Scientist: The target is a sulfurtransferase, with this sequence: MADILGAKVDEEGFLVDLGDWSKEIAEQMAKDDDVSLSEEHWDVINFLREYFEEYQIAPAVRVLTKAIAKRMGKDKGNSKYLYSLFPYGPGKQGCRFAGLPKPTGCI

The starting nanobody, numbered sequentially along its chain, is: QLQLVESGGGLVQAGGSLRLSCTASGSTSMMGWFRQGPGKEREFVASINVRGGRKYYVDSVKGRFTISRDNAKNTLYLQMNSLKSEDTAVYYCAAIVRPSAIEYDHWGKGTRVTVSS

A model of the two together, with the target as the first chain:
């Protein structure tokens, strides 16, 4: 049974108890993936957390991509930019760092 | 209902400057400027994350336009420098109220900017 800073994670590294999430856990997850969380990463992570808080489901990648395009412009609302932030998948890696369940329609 | 009221548009010579303002009647999580030029679709210009202050720009305006916000006045600004004829458009203030929302769903009526050569 793996853990991260005392919180249990599943085989894919998602939090078992979503209430265990903290910014420190997100930073450690990113560090383990060789990603340094920038302000742009936190904008995406915070959006994902607000979305889940509202709808009780992680957004699909196409929903996230659309939201980023509308919020930050079309040059950032695309696969190339989002993979530059989340090399292992903007939906899957983004939701993992945000302490959310695995999104439907994973990339 | 959130209301957005733009001002500051007008006629300006190429190379000139103009400052747009947009007063919001309530709290927002995201604010932005969009524009629609003659015969073109509405396009993103710039946005600001209200809480964190992070700013985003379309490439064609980087270094020339600056988005900013006065939290005390609940007012969004767009400082437009080195204006070009292709910047001619109706400029719209837009907002996202709920942090979870995907699209801007509150829009001002727009303010016209005309850049003459």
């Amino acid at each position: 049974m793996a853990d991260i800073l005392g919180a249990k994670v599943d085989e894919e590294g998602f939090l078992v108890d979503l209430g265990d999430w903290s910014k420190e856990i997100a930073e450690q997850m990113a560090k383990d993936d060789d990603v340094s969380l920038s302000e742009e990463h936190w904008d995406v992570i915070n959006f994902l957390r607000e979305y889940f808080e509202e709808y009780q489901i992680a957004p699909a990648v196409r929903v996230l991509t659309k939201a980023i395009a509308k919020r930050m412009g079309k040059d950032k609302g695309n696969s190339k930019y989002l993979y530059s932030l989340f090399p292992y998948g903007p939906g899957k890696q983004g939701c993992r760092f945000a302490g959310l369940p695995k999104p439907t329609g994973c990339i | 209902q959130l209301q957005l009221v733009e001002s500051g548009g007008g006629l300006v010579q190429a190379g000139g400057s103009l400052r747009l303002s947009c007063t919001a009647s309530g709290s927002t999580s995201m604010m932005g400027w969009f524009r629609q030029g003659p015969g073109k679709e509405r396009e993103f210009v710039a946005s600001i994350n209200v809480r964190g202050g992070r700013k985003y720009y379309v490439d064609s305006v980087k270094g020339r336009f600056t988005i900013s916000r006065d939290n005390a006045k609940n007012t969004l600004y767009l400082q437009m420098n080195s204006l070009k004829s292709e910047d001619t458009a109706v400029y719209y203030c837009a907002a996202i109220v709920r942090p979870s929302a995907i699209e801007y769903d509150h829009w001002g009526k727009g303010t016209r900017v005309t850049v003459s050569s």

Colleague: The structures and binding outcomes here are all computer predictions, not measurements.

Scientist: What does P99→L, in the binder's CDR3 loop, do?

Colleague: The design ranks lower than the starting sequence. Like proline, leucine rests against target E50 and hydrogen-bonds through its backbone to target R71, and binder E103 even gains a salt bridge to target K70. The contacts don't explain the drop. Proline's ring restricts the backbone, so it may help hold the loop in shape.

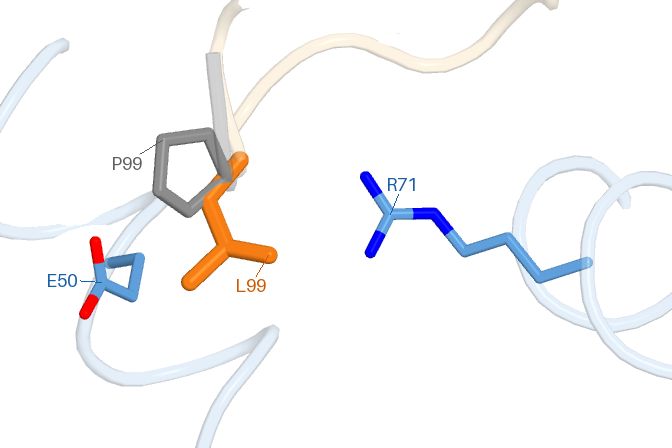
Binder P99→L is shown near target E50 and R71, with the old side chain gray, the new one orange and target residues blue. Dashes in these pictures mark polar contacts in a single prediction; the text follows the consensus of the predictions, so the two can differ.

Scientist: How about E103→K, further along that loop?

Colleague: Predicted affinity decreases. The glutamate lies against target K66 and K70 and forms a salt bridge with K66, whereas the lysine cannot be placed reliably. The likely problem is that it brings a positive charge to a patch that is already positive.

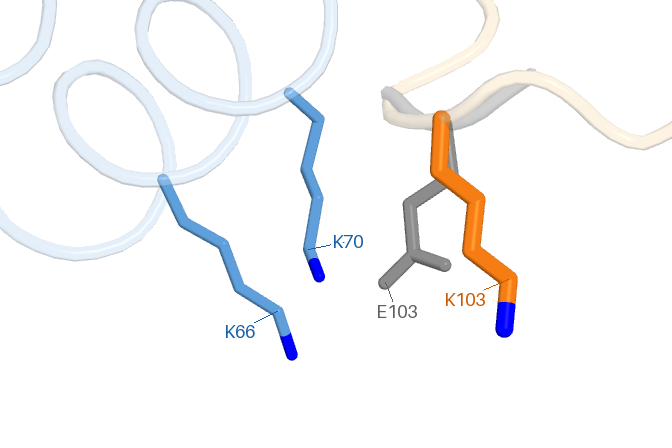
Binder E103→K is shown with target K66 and K70.

Scientist: And S100→A, also in CDR3?

Colleague: That ranks higher and becomes the parent sequence, the one subsequent substitutions are made on. Serine touches target E54, while alanine touches both E54 and Y51. A small nonpolar group probably sits more comfortably by the aromatic ring than a hydroxyl, which is costly to shield from water without a hydrogen-bond partner.

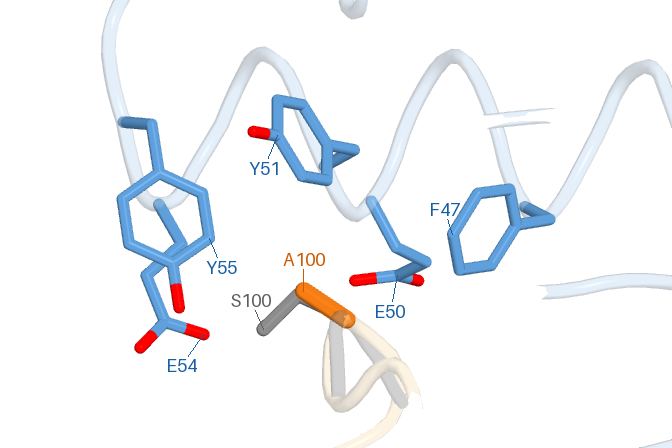
Binder S100→A is shown among target F47, E50, Y51, E54 and Y55.

Scientist: With A100 in place, what comes of R98→Y?

Colleague: It ranks lower than the parent sequence. Arginine forms a salt bridge with target E54, but tyrosine only grazes target R71. Binder Y104 also loses its packing against R71 and its hydrogen bond to that residue's backbone. The missing salt bridge need not be the cause, since fitting a rigid ring here may disturb the loop.

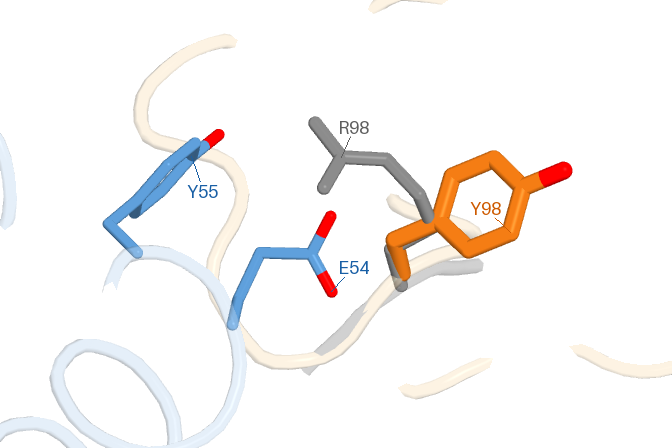
Binder R98→Y appears beside target E54 and Y55.

Scientist: What happens with P99→W?

Colleague: Predicted affinity decreases sharply. Proline has a defined place against target E50, with its backbone bonded to target R71, but tryptophan's position is uncertain. It plausibly costs the loop its stiffness while adding more bulk than the site accepts.

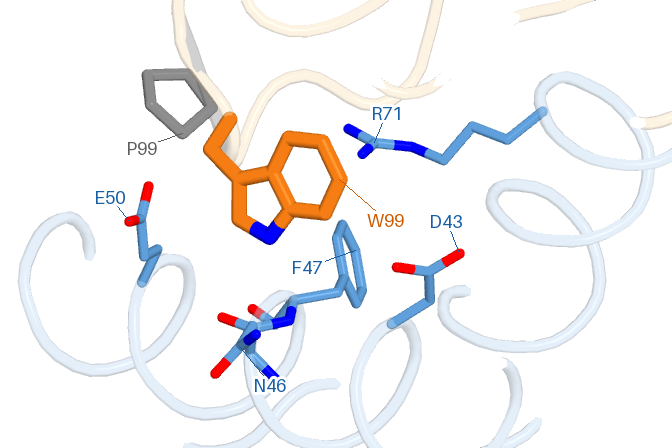
Binder P99→W is shown with target D43, N46, F47, E50 and R71.

Scientist: And A100→D, next door?

Colleague: This design ranks far lower. Alanine fits against target Y51 and E54, while the prediction gives aspartate no dependable placement. With target E50 and E54 nearby, I would infer that a negative charge is repelled, and that it suits the aromatic neighbours poorly too.

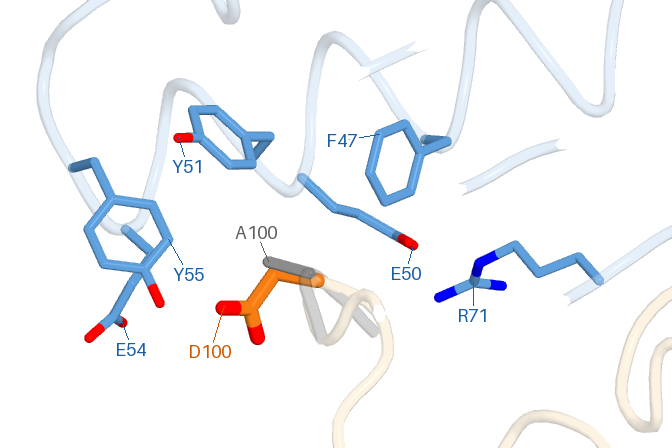
Binder A100→D is shown among target F47, E50, Y51, E54, Y55 and R71.

Scientist: How does P99→L fare now that the parent sequence carries A100?

Colleague: It ranks far lower. Leucine again keeps the contact with target E50 and the backbone bond to target R71, and binder E103 again gains a salt bridge to target K70. This time binder Y104 also loses its packing and hydrogen bond with R71. Changes several residues away suggest that replacing proline affects how the wider loop sits.

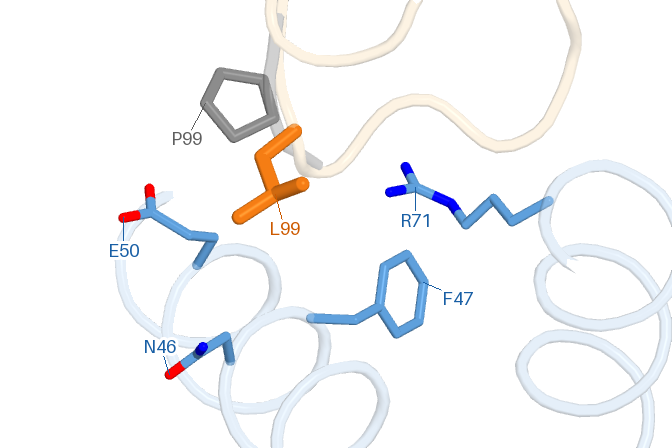
Binder P99→L appears with target N46, F47, E50 and R71.

Scientist: What about I102→E, in the same loop?

Colleague: Predicted affinity decreases. Isoleucine nestles against target F47, K66 and A67, whereas glutamate reaches only target V63. Elsewhere, binder A100 picks up target Y55, and binder R54 stops packing against target D43. The surface around position 102 is largely hydrophobic, so a branched hydrocarbon probably suits it better than a carboxylate that prefers water.

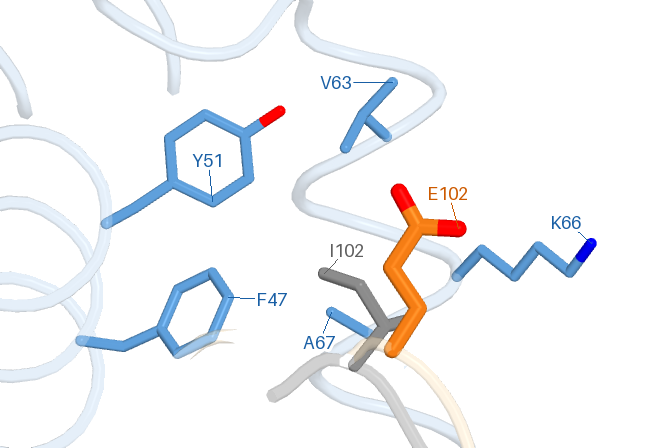
Binder I102→E is shown with target F47, Y51, V63, K66 and A67.

Scientist: Over in the binder's CDR2, what does R54→K do?

Colleague: The ranking is essentially unchanged, and the parent sequence keeps arginine. Arginine forms salt bridges with target E39 and E40 and lies against E40 and D43. Lysine touches E39 and E40 and retains the bridge to E40. The two long, positive side chains appear to serve about equally at this acidic patch.

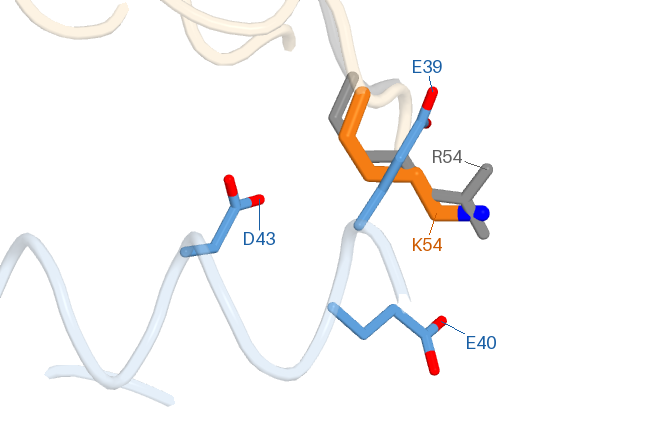
Binder R54→K appears beside target E39, E40 and D43.

Scientist: And A101→F, back in CDR3?

Colleague: That design ranks lower. The backbone hydrogen bond to target R71 survives, but the ring adds no contact of its own. Binder E103 gains a salt bridge to target K70, while binder Y104 gives up its packing and hydrogen bond with R71. The loop seems to adjust around the ring, though these shifts don't establish why the design drops.

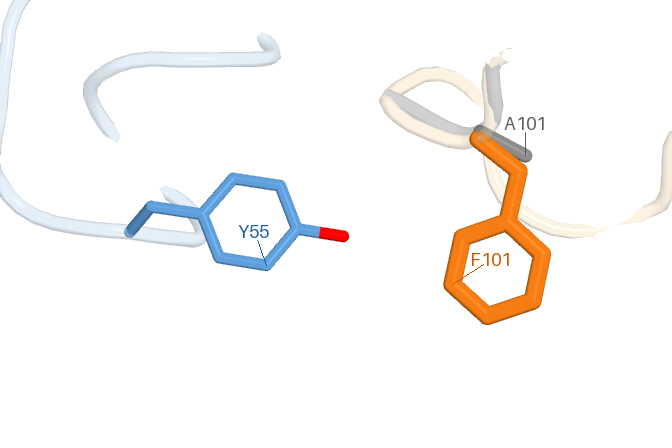
Binder A101→F is shown near target Y55.

Scientist: What is the result of R54→S in CDR2?

Colleague: Predicted affinity increases greatly, and S54 joins A100 in the parent sequence. Arginine's salt bridges to target E39 and E40 disappear, while serine touches E39 and hydrogen-bonds to target D43. Binder Y56 gains contact with E40, although binder Y104 loses its bond to the backbone of target R71.

Since lysine makes little difference, the benefit may come from a short polar side chain letting CDR2 settle against the helix. Exposed salt bridges often contribute little, because water competes for the charges and long side chains must give up mobility.

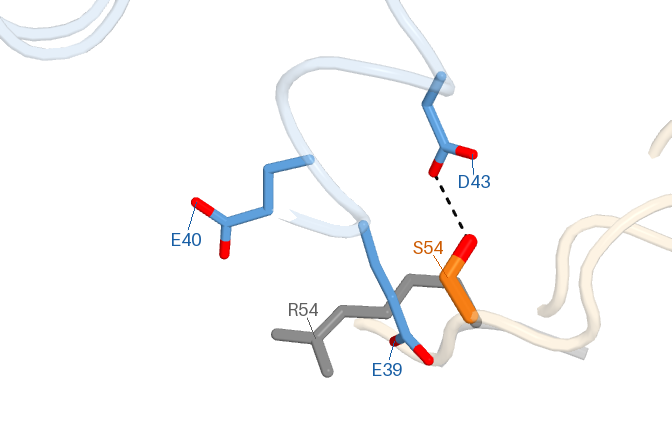
Binder R54→S appears beside target E39, E40 and D43.

Scientist: On that parent sequence, how does P99→I do?

Colleague: It ranks far lower. Isoleucine preserves proline's contacts with target E50 and R71, but both neighbours lose something: binder R98 its hydrogen bond to target Y55, and binder A100 its contact with target E54. Together with leucine and tryptophan, this suggests that proline supplies a compact, constrained shape that larger hydrophobic residues cannot reproduce.

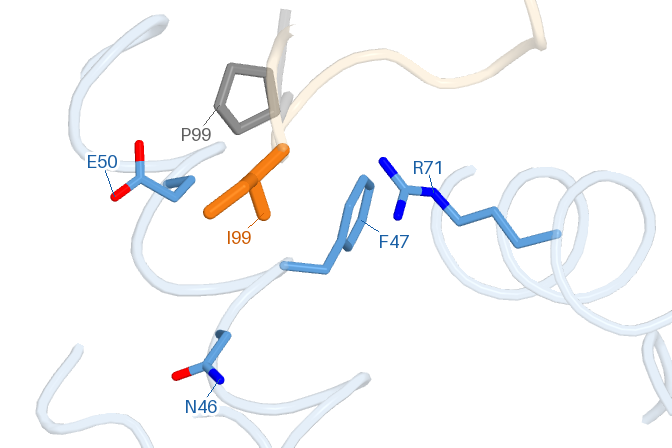
Binder P99→I is shown with target N46, F47, E50 and R71.

Scientist: What about M30→W, in CDR1?

Colleague: The design ranks higher, so W30 is carried forward with S54 and A100. Methionine touches target R71, while tryptophan spans both R71 and target D43. Binder I102 also gains a backbone hydrogen bond to R71. A broad aromatic ring is a good partner for arginine, and it probably fills this part of the interface more completely.

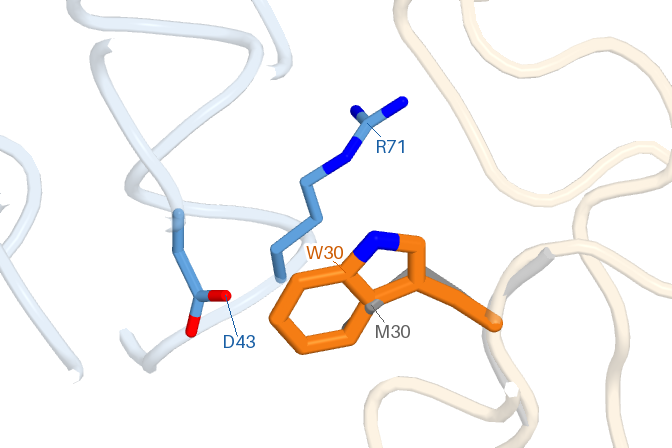
Binder M30→W is shown with target D43 and R71.

Scientist: And Y56→D, at the end of CDR2?

Colleague: There is a large decrease in predicted affinity. Tyrosine lies across target E40, D43, M72 and K76 and hydrogen-bonds to D43. Aspartate keeps the M72 contact and makes a salt bridge with K76, but puts its negative charge near D43. Binder K62 also ceases to sit close to the like-charged K76. Those gains apparently cannot offset the repulsion and the loss of tyrosine's packing and hydrogen bond.

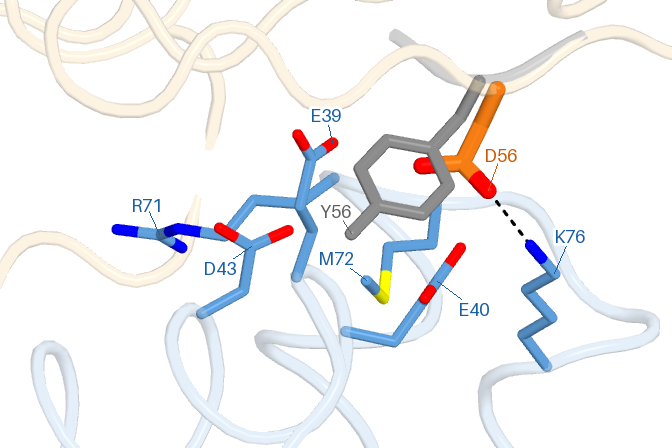
Binder Y56→D is shown among target E39, E40, D43, R71, M72 and K76.

Scientist: What does I96→L do at the base of CDR3?

Colleague: Predicted affinity stays about level, and isoleucine remains. Both isomers rest against target R71. Binder F44 gains contact with R71 as binder I102 loses its backbone bond to it, and binder E103 trades packing against target K70 for a salt bridge. Either aliphatic side chain seems adequate here.

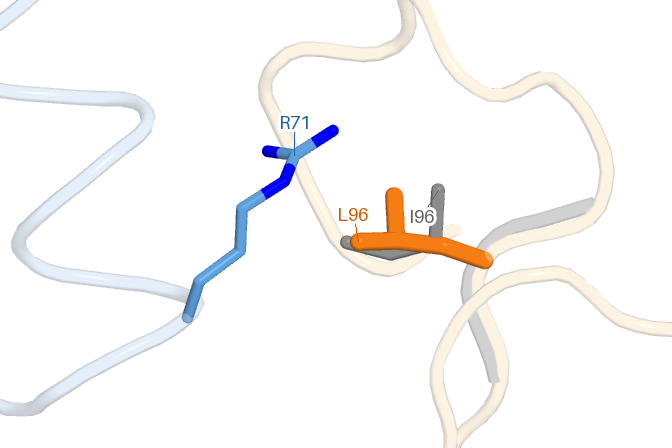
Binder I96→L appears next to target R71.

Scientist: How about A101→Y?

Colleague: It ranks about the same as the parent sequence, which keeps alanine. The backbone bond to target R71 persists. Target K70 gains a salt bridge from binder E103 and a hydrogen bond to its backbone from binder Y104. Meanwhile, binder Y56, R98 and I102 lose their respective interactions with target K76, Y55 and Y51, so gains and losses may cancel. Bulk alone therefore cannot explain phenylalanine's lower rank. The difference could lie in the hydroxyl or in the changed parent sequence.

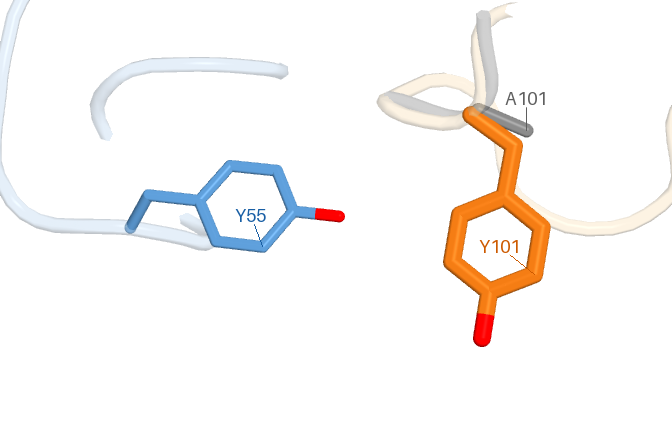
Binder A101→Y is shown near target Y55.

Scientist: And R98→S?

Colleague: Predicted affinity hardly moves, and arginine stays. Serine gives up the salt bridge to target E54 and the hydrogen bond to target Y55, and merely brushes target R71. Those bonds thus appear dispensable, at least in this parent sequence. Tyrosine's lower rank at this position may owe more to its ring than to the lost charge.

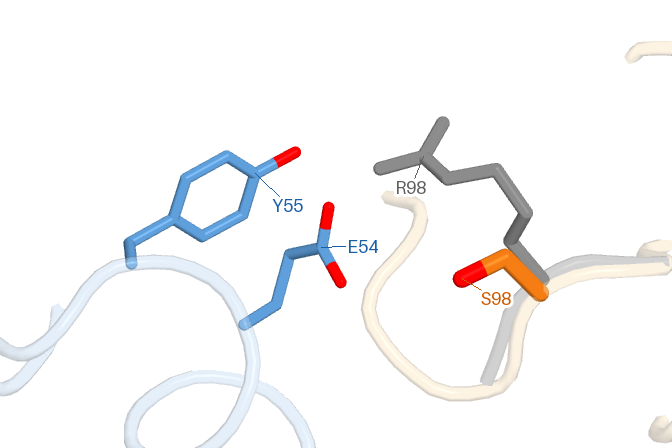
Binder R98→S appears beside target E54 and Y55.

Scientist: Which design ranks highest overall?

Colleague: The one combining M30→W, R54→S and S100→A. It ranks far higher than the start, and its interface is predicted with confidence. Its sequence is: QLQLVESGGGLVQAGGSLRLSCTASGSTSWMGWFRQGPGKEREFVASINVRGGSKYYVDSVKGRFTISRDNAKNTLYLQMNSLKSEDTAVYYCAAIVRPAAIEYDHWGKGTRVTVSS

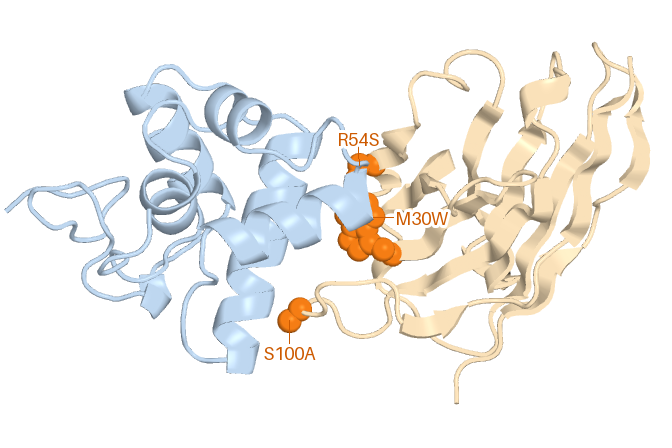
The whole final complex is shown with the target pale blue, the binder pale orange and the side chains that differ from the start as orange spheres.

Scientist: So what does this target want from a binder?

Colleague: The predictions favor a close fit around target R71, with binder W30 and an aliphatic residue at 96 against it, and the CDR3 backbone hydrogen-bonding to it. Within that loop they favor proline at 99, a small nonpolar alanine at 100, a hydrophobic isoleucine at 102 for the patch around target F47 and A67, and glutamate at 103 facing target K66 and K70. At the acidic patch of target E39, E40 and D43, they prefer a short polar serine at binder 54 over a long positive residue, along with tyrosine's ring and hydroxyl at 56.

The modelled results argue against replacing P99, putting an acid at binder 56, 100 or 102, or reversing the charge at 103. Binder positions 98 and 101 allow some latitude, accepting serine and tyrosine respectively, though tyrosine at 98 and phenylalanine at 101 rank lower. Across these designs, an extra salt bridge is by itself a poor guide to predicted affinity.